Mutating a nanobody against 3-dehydroquinate dehydratase

The target is 3-dehydroquinate dehydratase from Nitrosococcus oceani: MANLLVIHGPNLNLLGTREPKYYGSITLEAINSNLTHQAAQAGHHLTCFQANAEHILIEQIHSAAHQDIAFIIINPAAFTHTSIALRDALAAVAIPFIEVHLSNVHRREAFRRHSYFSDIAEGVISGLGPTGYELALQAVFARLLPP

The starting nanobody, numbered sequentially along its chain, is: QVQLVESGGGLVQPGGSLRLSCAASGFTFSTFSDYNMGWFRQAPGQGLEAVAAIYAGGGATYYADSVKGRFTISRDNSKNTLYLQMNSLRAEDTAVYYCAARSVSGGYSLRPLEYWGQGTLVTVSS

Modelled complex:
Amino acid sequence: MANLLVIHGPNLNLLGTREPKYYGSITLEAINSNLTHQAAQAGHHLTCFQANAEHILIEQIHSAAHQDIAFIIINPAAFTHTSIALRDALAAVAIPFIEVHLSNVHRREAFRRHSYFSDIAEGVISGLGPTGYELALQAVFARLLPP
Amino acid sequence: QVQLVESGGGLVQPGGSLRLSCAASGFTFSTFSDYNMGWFRQAPGQGLEAVAAIYAGGGATYYADSVKGRFTISRDNSKNTLYLQMNSLRAEDTAVYYCAARSVSGGYSLRPLEYWGQGTLVTVSS
């Protein structure tokens, strides 16, 4: 059994209530419940965390080092393009992570093509909607020792 | 090629202690600290059982319920060595113990690389 952490960045708490043409009607709660269930079925424990404030996300990453977290899945949302501080937090704790994006960042505004996280992530999944989280979780399972 | 070699097995009385070592070598494009590592065991006529694991990065650990409080997994990245300290040994701990490693990163591979040692026998008997 490994402890796993999913981190959701700013505004992802609004999924299912706005812009359904980009994200559909699925809520963040539904995504989190599905991932938690899949992890439990695989013999692991998964917790989810969402915040809009940068310092709160940083503090959660620091706490992960003391909570026996073996792997992180992070959707940094807008902080992808702006937050050296959040990048440095992930580097400092040295917990391996996969970067996820709901939309295809390469098909949107030009400023979305740069990530402060991708060069230190174990992998990046972009543009596959909520399924991207499930695929990231399967990639995590493949990198863990069997329970 | 990464190679894992276990040592430290042997015969011990119930209540005794042993320390297993797993020496890793042969890294080309990765380092020892990039692997999730663990100990597995197989008793005669039984399936393979996960005993303990230590994860890359923050050093998160796992222990099977049957060994919690008695066994301690650790790693020394400077020596490329994984350890299992086994205390308060019981007859039920008798098995061949295997060291395993699985890469956190796939590199250029579609699947993470996985390596196993050949095993070391631990016998707990009066």

All structures and outcomes here are predictions from a structural model, plausible but not verified by measurement.

Problem 1. The binder gets tyrosine in place of Gly38, tryptophan in place of Ala60 and isoleucine in place of Ala100. Ala60, in CDR2, rests against the target's Asp68, while the other two graze target Leu145. What does the added bulk do?

Solution. The design ranks worse than the start, with no reliable binding pose. These sites may lack room, though no single mutation can be blamed.

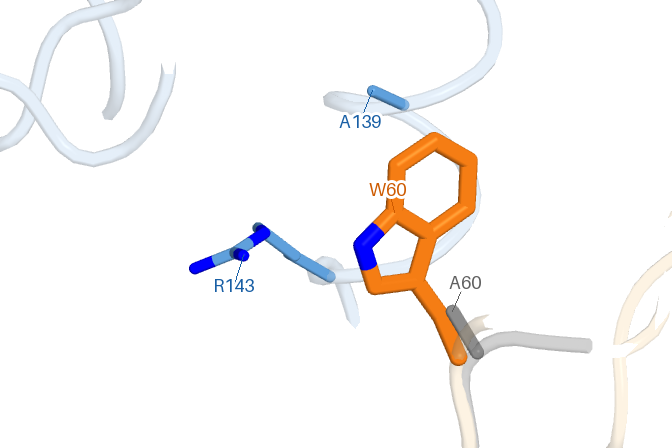
Tryptophan (orange) in place of Ala60 (gray), with target Ala139 and Arg143 (blue) and the old binder laid onto the new pose. In every panel, a dashed line is a polar contact in that particular model; the discussion ignores those that don't recur across predictions.

Problem 2. CDR1 takes asparagine in place of Asp34, which has no lasting contact with the target. Does removing its charge matter?

Solution. The mutation is expected to reduce affinity. The binder's placement becomes uncertain, which the original contacts do not explain.

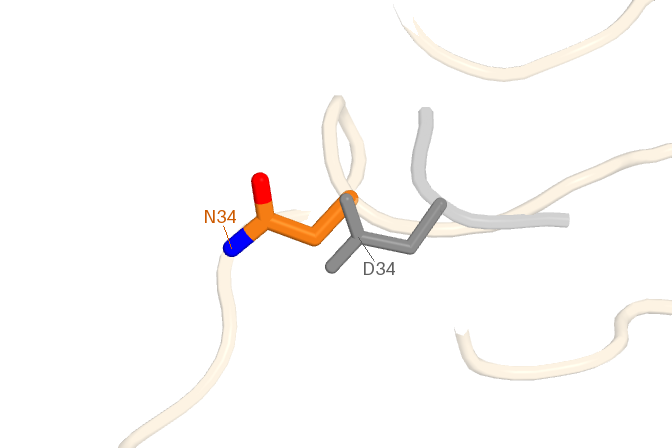
Asparagine in place of Asp34, with no target residue near enough to draw.

Problem 3. CDR3 receives threonine in place of Ser105 and glutamine in place of Arg111. Ser105 brushes the target's Glu122 and Arg143, and Arg111 has no regular partner. How does this pair fare?

Solution. It ranks worse than the start. No dependable pose emerges, and such light contacts offer little explanation.

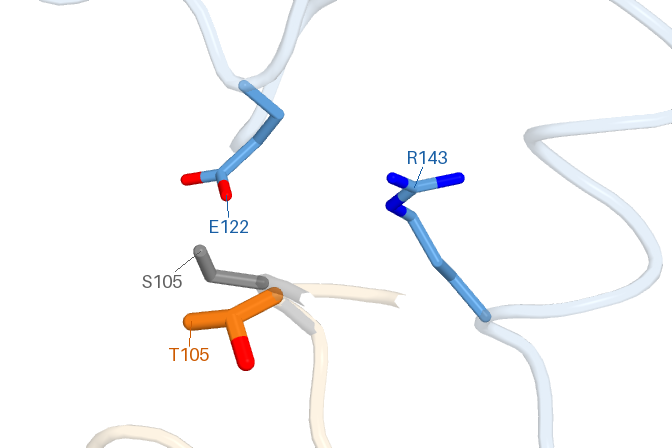
Threonine in place of Ser105, beside target Glu122 and Arg143.

Problem 4. This trial puts tyrosine in place of Gly38, valine in place of Gly57 and tyrosine in place of Arg102. The glycines lightly touch the target, the first at Leu145 and the second at Ala94 and Pro96. Arg102, in CDR3, hydrogen-bonds to the backbone of target Ala142 and Leu144 and lies against Arg143, Leu144 and Pro146. What follows?

Solution. A weaker binder is expected, and its pose is unresolved. Tyrosine probably cannot reproduce arginine's hydrogen bonds, although either glycine replacement could also contribute.

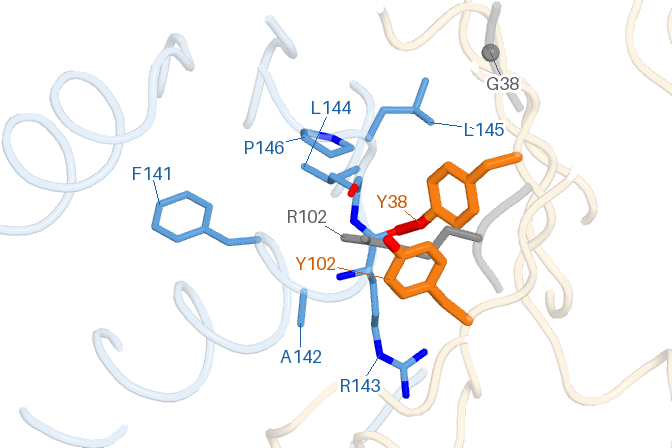
Tyrosines in place of Arg102 and Gly38, with target residues Phe141 through Pro146.

Problem 5. The binder takes isoleucine in place of Tyr55, histidine in place of Ser103 and asparagine in place of Val104. Tyr55, in CDR2, sits against target Ala2, Ala70 and Leu144. In CDR3, Ser103 grazes target Arg143, while Val104 meets target Phe71, Pro96 and Glu122 and hydrogen-bonds through its backbone to Arg143. Where does this design rank?

Solution. It ranks worse than the start and cannot be placed with confidence. Removing an aromatic ring and making the valine site polar may both weaken nonpolar packing.

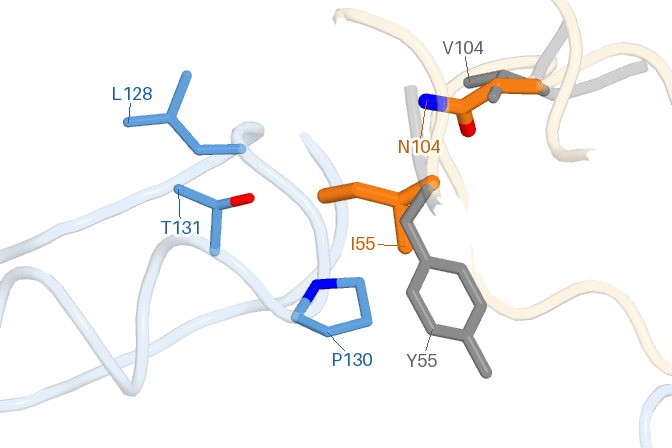
Isoleucine in place of Tyr55 and asparagine in place of Val104, with target Leu128, Pro130 and Thr131 and the old binder laid onto the new pose.

Problem 6. CDR3 gets arginine in place of Val104, glutamate in place of Gly106 and valine in place of Pro112. Val104 covers target Phe71 and Pro96, Gly106 skims target Arg143, and Pro112 leans on target Ala142 and Arg143. With the target's Glu122 and Arg143 nearby, what do new charges do?

Solution. Together the mutations are expected to reduce affinity. There is no trustworthy pose to inspect, but arginine may suit valine's largely nonpolar patch poorly.

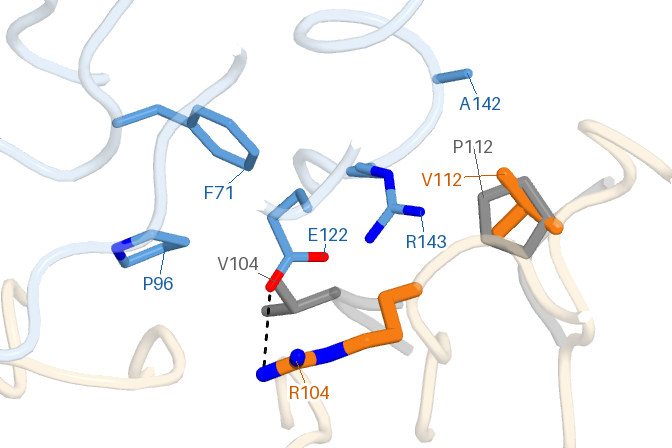
Arginine in place of Val104 and valine in place of Pro112, with target Phe71, Pro96, Glu122, Ala142 and Arg143.

Problem 7. The binder receives glycine in place of Ser103 and threonine in place of Ser105. Both serines brush target Arg143, and Ser105 also reaches target Glu122. What is the effect?

Solution. The design ranks worse than the start. Its pose is uncertain, leaving the cause unclear.

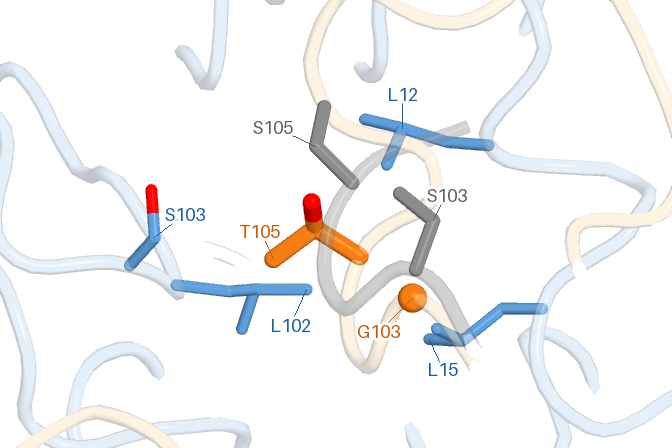
Threonine in place of Ser105 and glycine in place of Ser103, with the target's own Leu12, Leu15, Leu102 and Ser103 and the old binder laid onto the new pose.

Problem 8. Glycine in place of Ser103, at the edge of target Arg143, now accompanies glutamine in place of Arg111, which makes no stable contact. How do they compare with the start?

Solution. The ranking is about the same, without a reliable pose. The starting nanobody remains the best design so far.

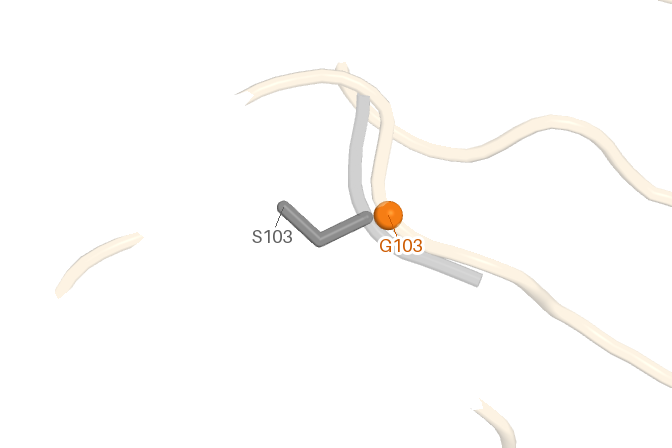
Glycine in place of Ser103, with no target residue close enough to show.

Problem 9. This trial combines asparagine in place of Asp34 with glutamine in place of Arg111. Neither original residue consistently touches the target. What comes of removing opposite charges together?

Solution. The result is expected to be a weaker binder, as with Asn34 alone. The pose is unsettled, and the contacts supply no reason.

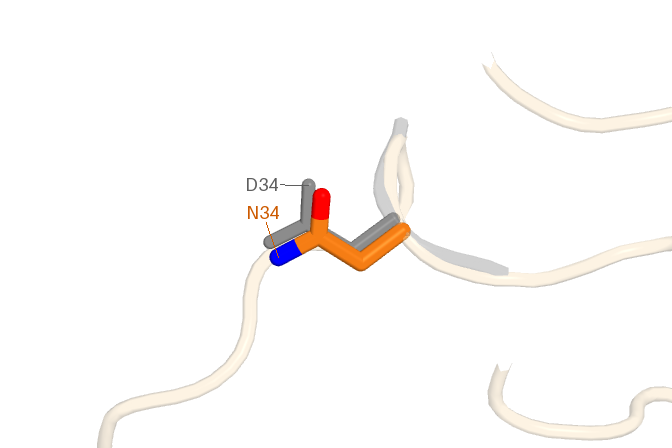
Asparagine in place of Asp34, with no target residue in drawing range.

Problem 10. CDR3 takes glycine in place of Ser103, threonine in place of Ser105 and glutamine in place of Arg111. Of the originals, only the serines reach the target, lightly, around Glu122 and Arg143. How do all three behave together?

Solution. The combination ranks better and becomes the best design so far. Gly103 grazes target Arg143, Thr105 grazes target Glu122, and Gln111 has no steady partner. Elsewhere, the backbone of binder Thr61 gains a hydrogen bond to target Asp68, and binder Arg102 trades its bond to target Leu144 for contact with Leu145. The loop may settle differently, but the contacts do not explain why the trio helps when none of its pairs does.

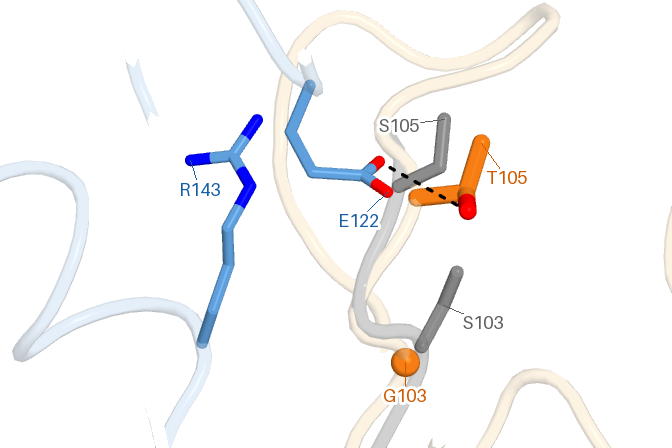
Threonine in place of Ser105 and glycine in place of Ser103, with target Glu122 and Arg143.

Problem 11. That design now gets serine in place of Thr31, in CDR1, and leucine in place of Glu114, in CDR3. Thr31 has no persistent contact, and Glu114 only just reaches target Pro146. What changes?

Solution. The design ranks far better, and both mutations are carried forward. Leu114 packs against target Pro146, while Ser31 makes no steady contact. Binder Arg102 regains its bond to the backbone of target Leu144 and leaves Leu145. Leucine probably suits the nonpolar proline ring better than a charged glutamate does, though this trial does not separate the mutations.

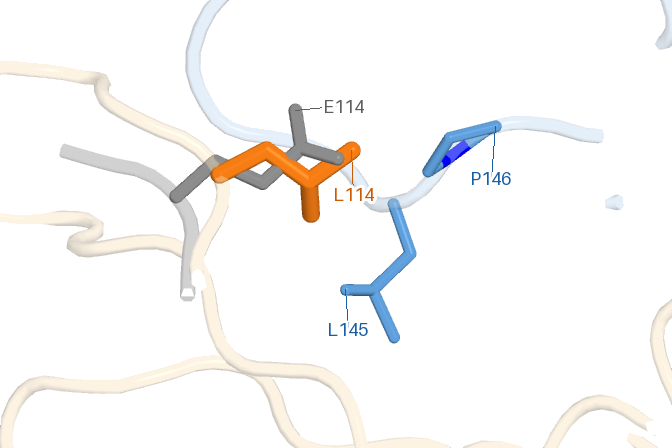
Leucine in place of Glu114, with target Leu145 and Pro146.

Problem 12. Consider methionine in place of Tyr55. In the best design so far, this tyrosine hydrogen-bonds to the backbone of target Met1 and lies against Ala2, Ala70 and Leu144. How does a flexible, nonpolar side chain compare?

Solution. It is expected to reduce affinity greatly, and no convincing pose is found. Methionine has neither the flat ring nor the hydroxyl, a likely cost shared by the isoleucine tried earlier.

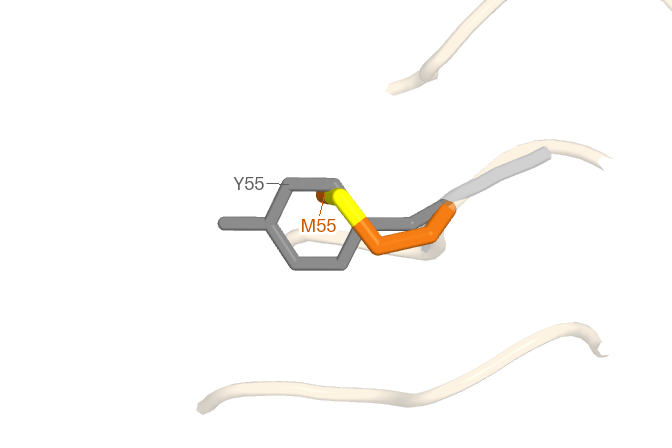
Methionine in place of Tyr55, with the old binder laid onto the new pose and no target residue near enough to draw.

Problem 13. CDR2 receives isoleucine in place of Ala60, whose methyl group touches target Asp68. What does a larger, branched side chain do?

Solution. The design ranks far worse, with an uncertain pose. Nonpolar bulk probably fits badly beside the aspartate, which also agrees with the trial that included tryptophan here.

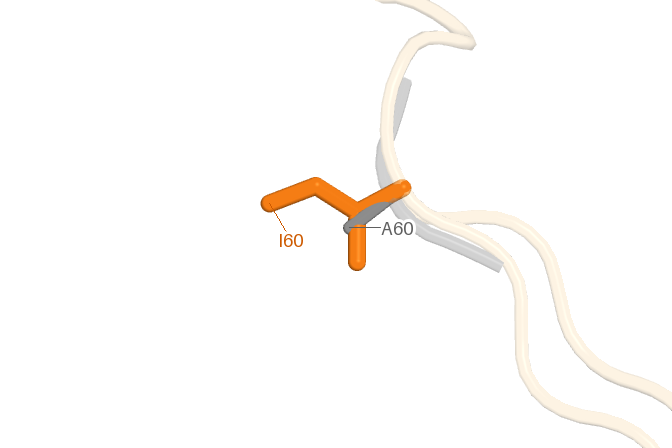
Isoleucine in place of Ala60, with the old binder laid onto the new pose and no target residue in drawing range.

Problem 14. Two starting residues return: serine in place of Gly103, which skims target Arg143, and glutamate in place of Leu114, which rests on target Pro146. How does the design respond?

Solution. It is expected to be a far weaker binder than the best design so far and has no dependable pose. Losing the leucine's packing is a plausible cause, though the serine changes alongside it.

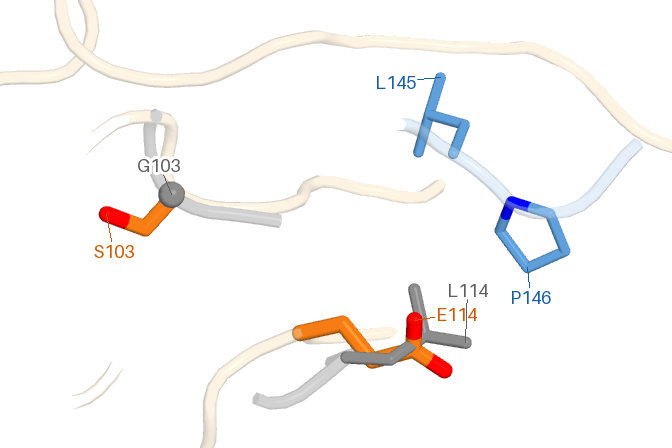
Glutamate in place of Leu114 and serine in place of Gly103, with target Leu145 and Pro146.

Problem 15. CDR2 takes arginine in place of Thr61, whose backbone hydrogen-bonds to target Asp68. Does the side chain matter?

Solution. The design ranks slightly better and is now the best design so far. Arg61 keeps the same backbone bond. Its positive charge may complement the aspartate, but no new contact appears to confirm that.

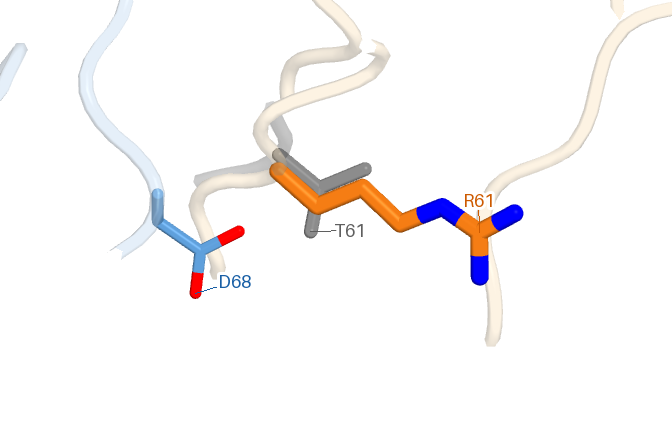
Arginine in place of Thr61, with target Asp68.

Problem 16. This trial puts glycine in place of Pro112, a CDR3 residue lying against target Arg143. What happens without the ring?

Solution. The design ranks slightly worse, so proline stays. Gly112 only brushes target Ala142, and binder Arg102 loses both its hydrogen bond and its packing with that alanine. Binder Gln111 now meets target Arg143, perhaps partly compensating for a looser loop.

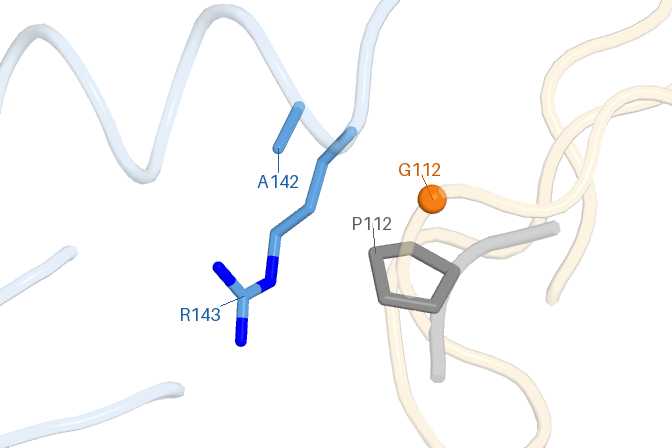
Glycine in place of Pro112, with target Ala142 and Arg143.

Problem 17. The binder gets threonine in place of Arg61, serine in place of Gly103 and serine in place of Thr105. Arg61 bonds through its backbone to target Asp68, while the others graze target Arg143 and Glu122, respectively. What do these reversions do?

Solution. The ranking is essentially unchanged, and they are not kept. Thr61 and Ser103 retain those contacts, Ser105 hydrogen-bonds to target Glu122, and binder Gln111 meets target Ala142. Meanwhile, binder Gly58 loses its backbone bond to target Ala94, and binder Arg102 lets go of Ala142. The gains and losses may cancel.

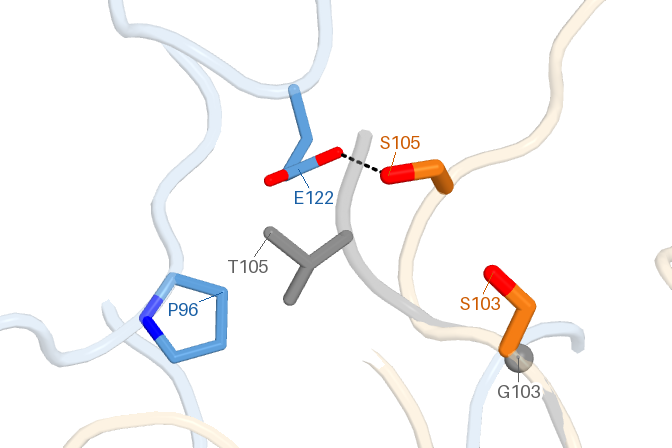
Serines in place of Thr105 and Gly103, with target Pro96 and Glu122.

Problem 18. CDR1 receives methionine in place of Asn36, which hydrogen-bonds to the backbone of target Arg143 and touches Leu145. How does a longer, nonpolar residue fare?

Solution. A far weaker binder is expected. Met36 lies against target Arg143, Leu144 and Leu145 but lacks the hydrogen bond. Binder Ala56 gains contact with target Pro96, and binder Thr105 gains a backbone bond to target Glu122. However, binder Gly58 loses its bond to target Ala94, and binder Arg102 stops packing against target Ala142 and Leu144. The new contacts apparently cannot replace a well-placed polar anchor.

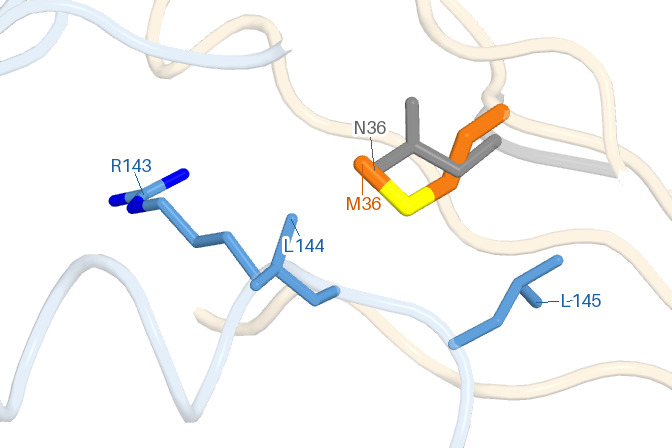
Methionine in place of Asn36, with target Arg143, Leu144 and Leu145.

The best design overall comes from trial 15. It carries Ser31, Arg61, Gly103, Thr105, Gln111 and Leu114, ranks far better than the start and has a confidently predicted interface.

Its sequence is: QVQLVESGGGLVQPGGSLRLSCAASGFTFSSFSDYNMGWFRQAPGQGLEAVAAIYAGGGARYYADSVKGRFTISRDNSKNTLYLQMNSLRAEDTAVYYCAARGVTGGYSLQPLLYWGQGTLVTVSS

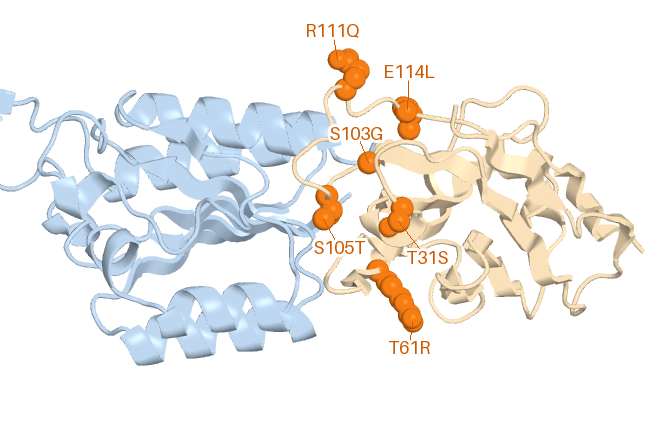
The whole final complex, with the target pale blue, the binder pale orange and the side chains that differ from the start as orange spheres.

The predictions favor a binder that holds the target's C-terminal stretch, Ala142 to Pro146, by both backbone and side chains. The binder's Asn36 and Arg102 supply hydrogen-bond donors for that backbone. Around them, binder Pro112 rests on target Arg143, and the nonpolar Leu114 and framework Phe40 cover target Pro146. Leu114 is the likeliest source of the largest gain, although it is never tested alone.

Beside this stretch, the predictions favor tyrosine at binder position 55, bonding to target Met1 and covering Ala2, Ala70 and Leu144. They also favor keeping binder Ala60 small next to target Asp68 and, less certainly, binder Val104 nonpolar against target Phe71 and Pro96. Binder Tyr62 adds packing on target Met1, and binder Gly58 and Arg61 contribute backbone hydrogen bonds, with arginine only slightly preferred over threonine.

The changes to avoid in the binder, by these predictions, are nonpolar bulk at position 60, loss of the tyrosine at 55, exchanging the hydrogen bond at 36 for nonpolar contact and, probably, glutamate at 114. Positions 103, 105 and 111 touch the target little and are best judged in combination.